Side-chain swaps in a minibinder against a Nocardia HIT domain-containing protein

The surface this binder covers on the HIT domain-containing protein from Nocardia has a strand through its middle, carrying a valine and a run of arginines. On one side lies a helix with both nonpolar and polar side chains, and loops border the rest of the site.

Target sequence: MSSSDGAVIVNPIGSQQLLLPLDWPNESVQLDSTTHRDSPTSPDPACIFCRHSDPSVNTVVRRRGTMYARLDNYPASKGHIEIVPFRHILSFFDMTERETRDLHILAQTMRDTLDVKYRPDGFTIGVNDGSAAGRTVPHLHLHIIPRWHGDVPDPRGGIRRVFSECDPDSWS

The binder has 78 residues and meets this surface mainly with its first two helices.

Starting binder sequence: DDDDKSPINLDAIEDLEFALLAAAQIGDDGDPDDIEDMEALISYFEARLKNTKKRRQRRIIKRIISTLKRKLRRARAQ

All structures and outcomes here are computer predictions, and none has been measured. Each candidate is made from the parent, meaning the best design so far, and is compared with it. Swaps always refer to binder positions.

Is D15L harmful or helpful?

Prediction: Very harmful, apparently. Asp15, in the binder's first helix, rests against the target's Leu71. Leucine might seem a natural partner for that nonpolar side chain, but the candidate has no reliably modelled placement on the target, so no new contacts can explain the result.

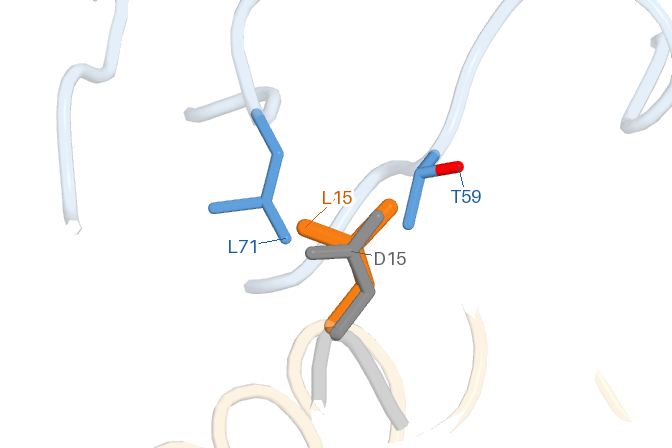
D15L beside the target's Thr59 and Leu71, with the old side chain in gray, the new one in orange and target residues in blue. Here and below, any dashes link polar atoms that lie close in one sampled model; the text counts only contacts that most of the models share.

Is the I26Q variant worth synthesizing if my goal is tighter binding?

Prediction: No, it is expected to bind far worse. Ile26, in the loop after the binder's first helix, lies against the target's Arg62. Glutamine keeps that contact and adds a hydrogen bond, but the binder shifts. Its Ala22 and Asp33 lose their packing against the target's Arg62 and Arg64, and its Glu36 loses a salt bridge to the target's Arg63. These losses may outweigh the new bond.

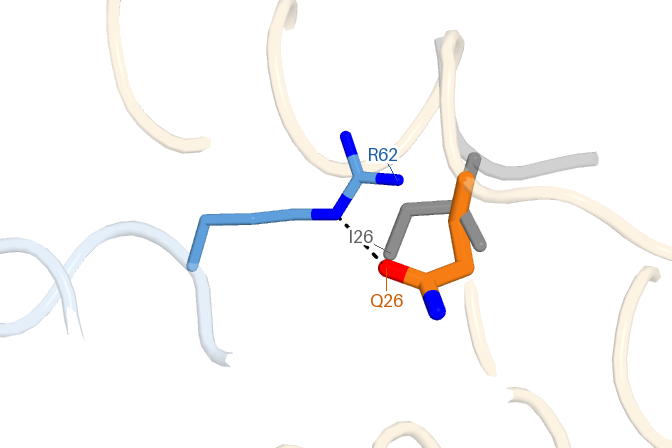
I26Q beside the target's Arg62.

Does A40F improve complementarity at the interface with the target?

Prediction: Yes, modelled binding improves. Ala40, in the binder's second helix, touches only the target's Arg63. Phenylalanine also reaches the target's Phe86, with a shift in the binder's placement. The ring probably covers nonpolar surface that a methyl group cannot reach. A40F is carried forward.

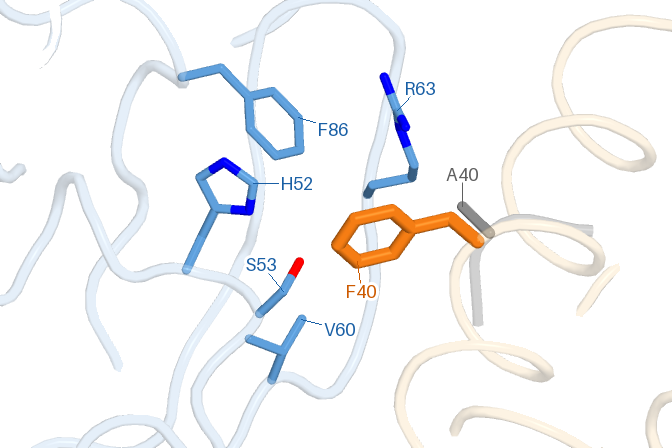
A40F among the target's His52, Ser53, Val60, Arg63 and Phe86.

Does the A22Y variant outperform the parent at binding?

Prediction: No, it is computed to underperform by a wide margin. Ala22, in the binder's first helix, sits against the target's Arg62. Tyrosine extends to the target's Val61, Thr109, Met110 and Thr113 and adds hydrogen bonds. However, the binder's Phe18 and Gln25 lose their packing against the target's Met110 and Thr113, respectively, suggesting that the ring crowds its neighbours.

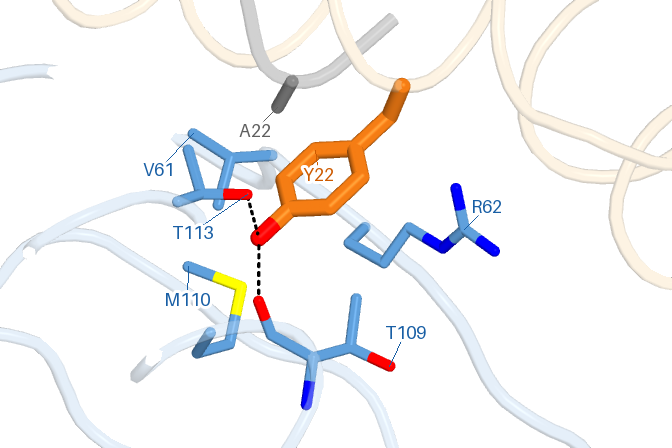
A22Y among the target's Val61, Arg62, Thr109, Met110 and Thr113.

Is Y44H harmful or helpful?

Prediction: Helpful, apparently. Tyr44, in the binder's second helix, lies across the target's Ser53, Pro55, Thr59 and Val60 and hydrogen-bonds to the target backbone at Asn58 and Val60. Histidine keeps those bonds and the contacts with Pro55 and Val60. Among other gains, the binder's Phe40 now reaches the target's Val60, so the benefit may come from how nearby residues settle. Y44H joins the parent.

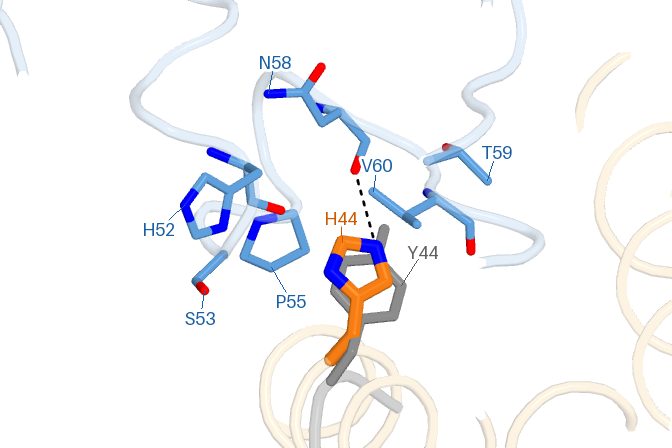
Y44H beside the target's Ser53, Pro55, Asn58, Thr59 and Val60.

Is the N51Q variant worth making for tighter binding?

Prediction: Probably not; computed binding looks unchanged. Asn51, in the binder's second helix, has no lasting contact with the target. The longer glutamine touches the target's Pro55 and hydrogen-bonds to its backbone at Ser56, perhaps gaining little over a bond to water. The parent keeps asparagine.

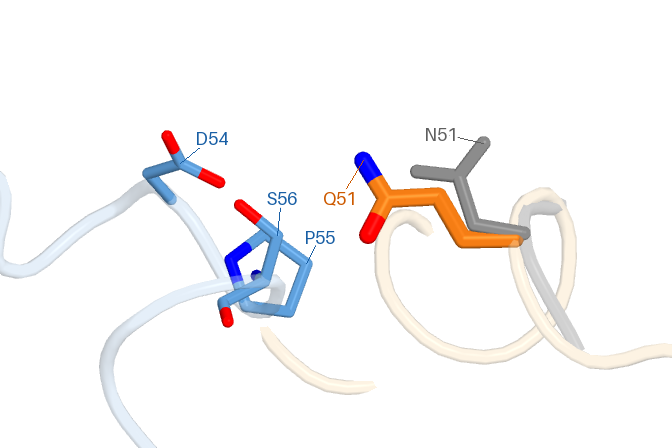
N51Q near the target's Asp54, Pro55 and Ser56.

Does I8A/D11K improve the fit with the target?

Prediction: Yes, binding is expected to improve. In the parent, neither of these first-helix positions holds a steady contact with the target, and the binder's new Ala8 has none either. Its Lys11, however, lies along the target's Asn73 and Pro75 and hydrogen-bonds to the target backbone at Asp72. Lysine's reach is a plausible cause, though neither swap is tried alone. Both are carried forward.

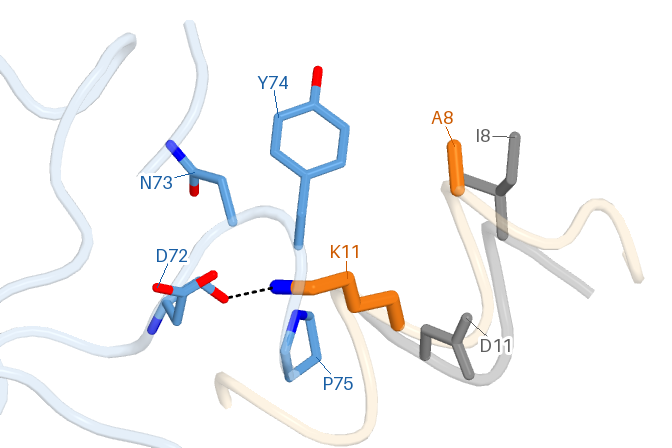
I8A/D11K with the target's Asp72, Asn73, Tyr74 and Pro75.

Does the E14G/F40R variant outperform the parent at binding?

Prediction: No, its modelled binding falls far short. The binder's Glu14 forms a salt bridge with the target's Lys78 and a hydrogen bond with its Tyr118. Glycine loses both and generally destabilizes helices. At binder position 40, arginine gives up the target's Val60 and Phe86 and puts positive charge beside its Arg63. Either swap could account for the drop.

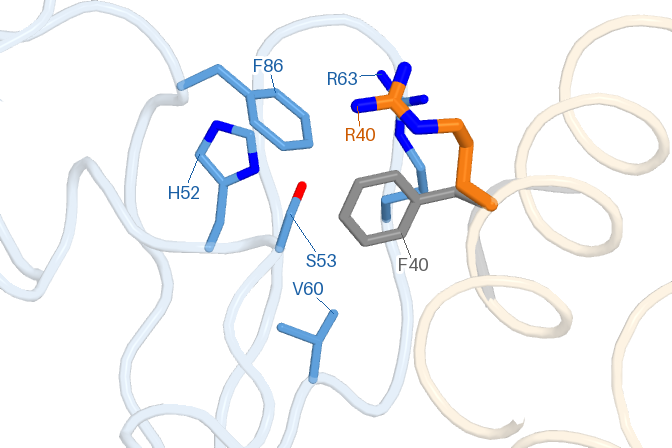
F40R among the target's His52, Ser53, Val60, Arg63 and Phe86.

Is F18Y/I26Q harmful or helpful?

Prediction: Very harmful, apparently. Phe18, in the binder's first helix, nestles among the target's Val61, Leu71, Met110, Thr113, Leu114, Lys117 and Tyr118. The candidate docks differently, with its Tyr18 making no stable contact and its Gln26 leaving the target's Arg62 to graze Asp112. Since I26Q alone does badly in an earlier parent, tyrosine's share of the damage is unclear.

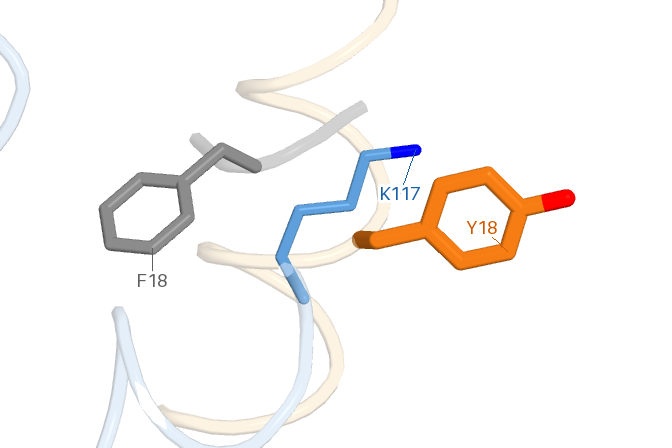
F18Y with the target's Lys117, the old binder overlaid on the new pose.

Is the D15V variant worth synthesizing if I want tighter binding?

Prediction: No, it is expected to bind worse. Valine keeps aspartate's contact with the target's Leu71 and adds its Thr59, but the binder's Lys11 loses its hold on the target's Asp72 and Pro75. Together with D15L, this suggests that the position prefers aspartate to a nonpolar side chain.

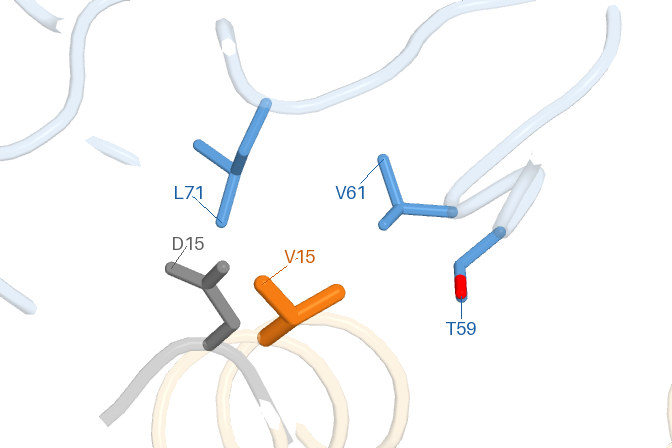
D15V beside the target's Thr59, Val61 and Leu71.

Does E36Q improve complementarity at the interface?

Prediction: No, modelled binding is about the same. Glu36, in the binder's second helix, lies against the target's Arg63 and forms a salt bridge with it. Glutamine keeps the packing without the charge, so this bridge seems dispensable. The parent stays as it is.

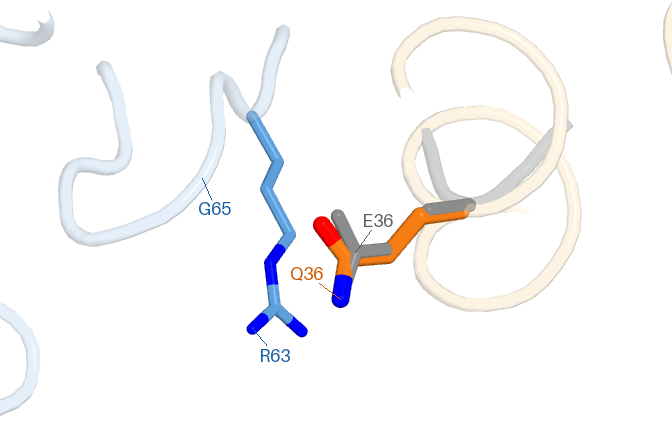
E36Q beside the target's Arg63 and Gly65.

Does the L41I/H44I variant outperform the parent?

Prediction: No, they are computed to perform alike. At binder position 41, isoleucine touches the target's Val60, Val61 and Arg62, just as leucine does. At position 44, it trades histidine's packing and backbone hydrogen bonds for contact with the target's Ser53. Those bonds may be optional, or the swaps may offset each other. Neither is kept.

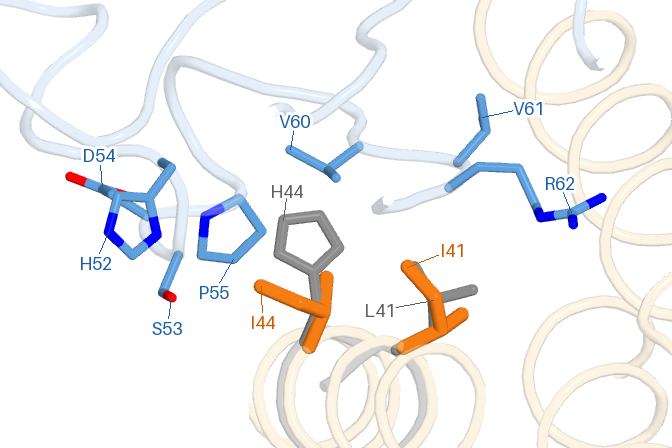
L41I/H44I with the target's Ser53, Pro55, Val60, Val61 and Arg62.

Is E17Q harmful or helpful?

Prediction: Neither, apparently. Glu17, in the binder's first helix, forms a salt bridge with the target's Lys117 in the starting design but only brushes it in this parent. Glutamine does likewise, so there is probably little to lose. Glutamate stays.

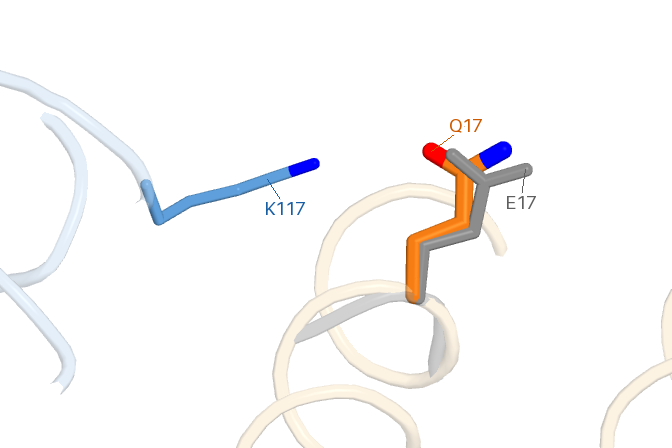
E17Q near the target's Lys117.

Would the H44F variant be worth making for tighter binding?

Prediction: Probably not; modelled binding looks unchanged. Phenylalanine cannot make histidine's hydrogen bonds to the target backbone, but it covers the target's Ser53 and Thr59 as well as Pro55 and Val60. Broader packing may compensate, though the contacts do not explain why phenylalanine matches histidine when tyrosine trails it in an earlier comparison. Histidine stays.

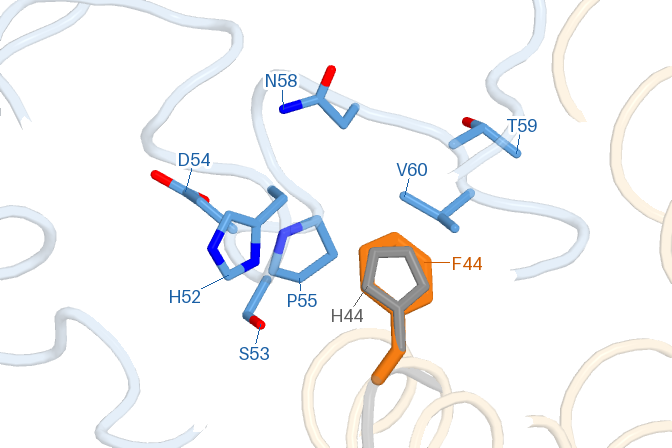
H44F with the target's Ser53, Pro55, Asn58, Thr59 and Val60, the old binder overlaid on the new pose.

Does F18Y/L41R improve the fit with the target?

Prediction: No, computed binding worsens. Here the binder's Tyr18 keeps phenylalanine's contacts and adds the target's Ile81. The binder's Arg41 hydrogen-bonds to the target backbone at Val61, but loses the target's Val60 and sits close to its positively charged Arg62. Charge repulsion, a hydroxyl in a largely nonpolar pocket, or both could be responsible.

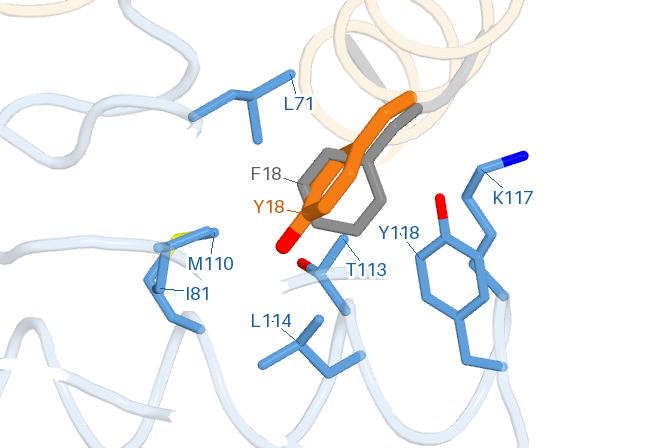
F18Y among the target's Leu71, Ile81, Met110, Thr113, Leu114, Lys117 and Tyr118.

Does the A22W variant outperform the parent at binding?

Prediction: No, it is expected to underperform badly. Where alanine meets only the target's Arg62, tryptophan also covers its Val61, Met110, Thr113 and Leu114. The binder's Phe18 loses the target's Val61 and Met110, and the binder's Glu14 loses its hydrogen bond to the target's Tyr118. Like tyrosine, this ring appears to compete for space already in use.

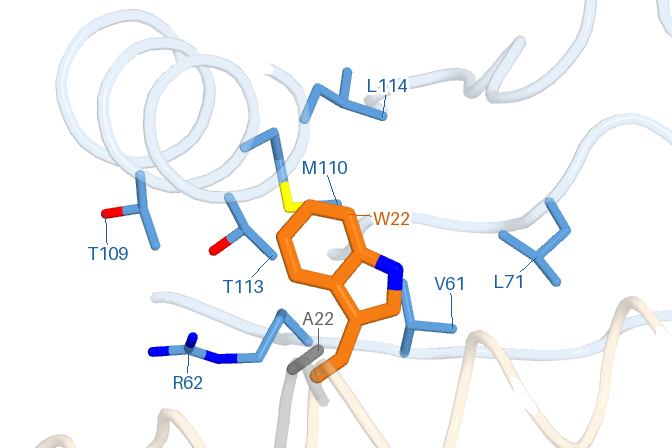
A22W among the target's Val61, Arg62, Met110, Thr113 and Leu114.

Is A22I harmful or helpful?

Prediction: Harmful, apparently. Isoleucine reaches beyond the target's Arg62 to its Val61 and Thr113, while the binder's Phe18 and Glu14 lose the same contacts as with tryptophan. The penalty is milder than for the aromatic rings, which fits the idea of crowding.

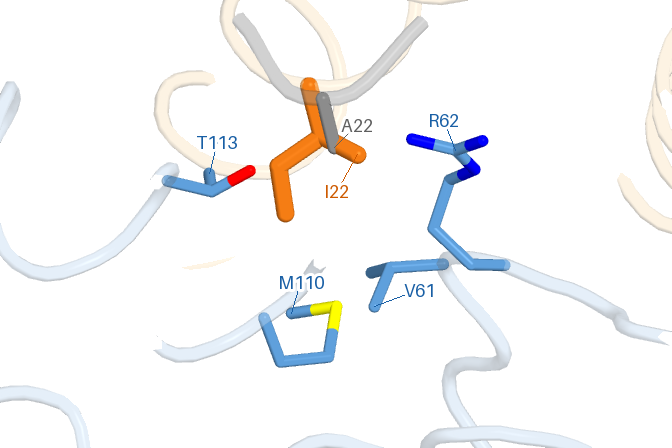
A22I among the target's Val61, Arg62, Met110 and Thr113.

Is the A22Q/F45W variant worth synthesizing if my goal is tighter binding?

Prediction: No, it is expected to bind far worse. The binder's Gln22 packs more widely than alanine and hydrogen-bonds to the target's Arg62 and Thr113, but the binder's Asp37 stops resting against that arginine. In the binder's second helix, Phe45 skims the target's Val60, whereas tryptophan leans on its Thr59. The result fits the other enlargements at position 22, although F45W may contribute.

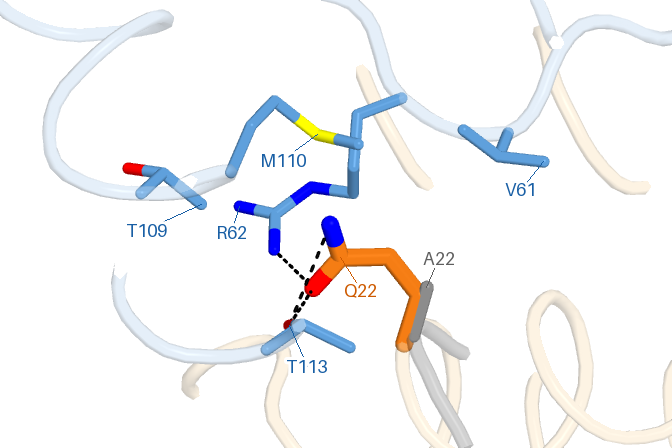
A22Q among the target's Val61, Arg62, Thr109, Met110 and Thr113.

Which design comes out best overall?

The best is I8A/D11K/A40F/Y44H, which has a confidently modelled interface and is predicted to bind far better than the starting design.

Final binder sequence: DDDDKSPANLKAIEDLEFALLAAAQIGDDGDPDDIEDMEFLISHFEARLKNTKKRRQRRIIKRIISTLKRKLRRARAQ

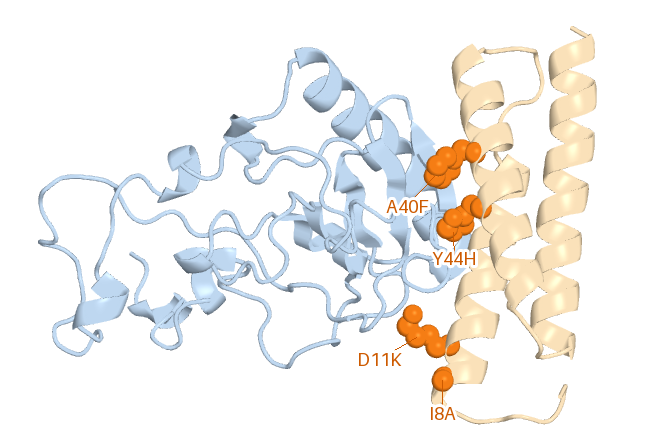
The whole final complex, with the target in pale blue, the binder in pale orange and the I8A/D11K/A40F/Y44H side chains as orange spheres.

What does this target want from a binder?

On the binder's first helix, the predictions favor Phe18 in the pocket between the target's strands and helix, with a small Ala22 beside it and aspartate at position 15. The best design also has Lys11 reaching the target's loop at Asp72 and Glu14 pairing with the target's Lys78 and Tyr118. The evidence for binder positions 11, 14 and 18 comes only from paired swaps.

In the binder's loop and second helix, the predictions favor nonpolar side chains along the target's arginine-rich strand: Ile26, Phe40, and leucine or perhaps isoleucine at 41. Position 44 accepts histidine or phenylalanine. The binder's Asp33 and Asp37 pair with the target's arginines but are never varied, while the charges on its Glu17 and Glu36 each seem optional.

The changes to avoid are bulk at binder position 22, leucine or valine at 15, glutamine at 26 and, less certainly, glycine at 14, tyrosine at 18 and arginine at 40 or 41. Across these candidates, a side chain that gains contacts at its neighbours' expense tends to weaken predicted binding.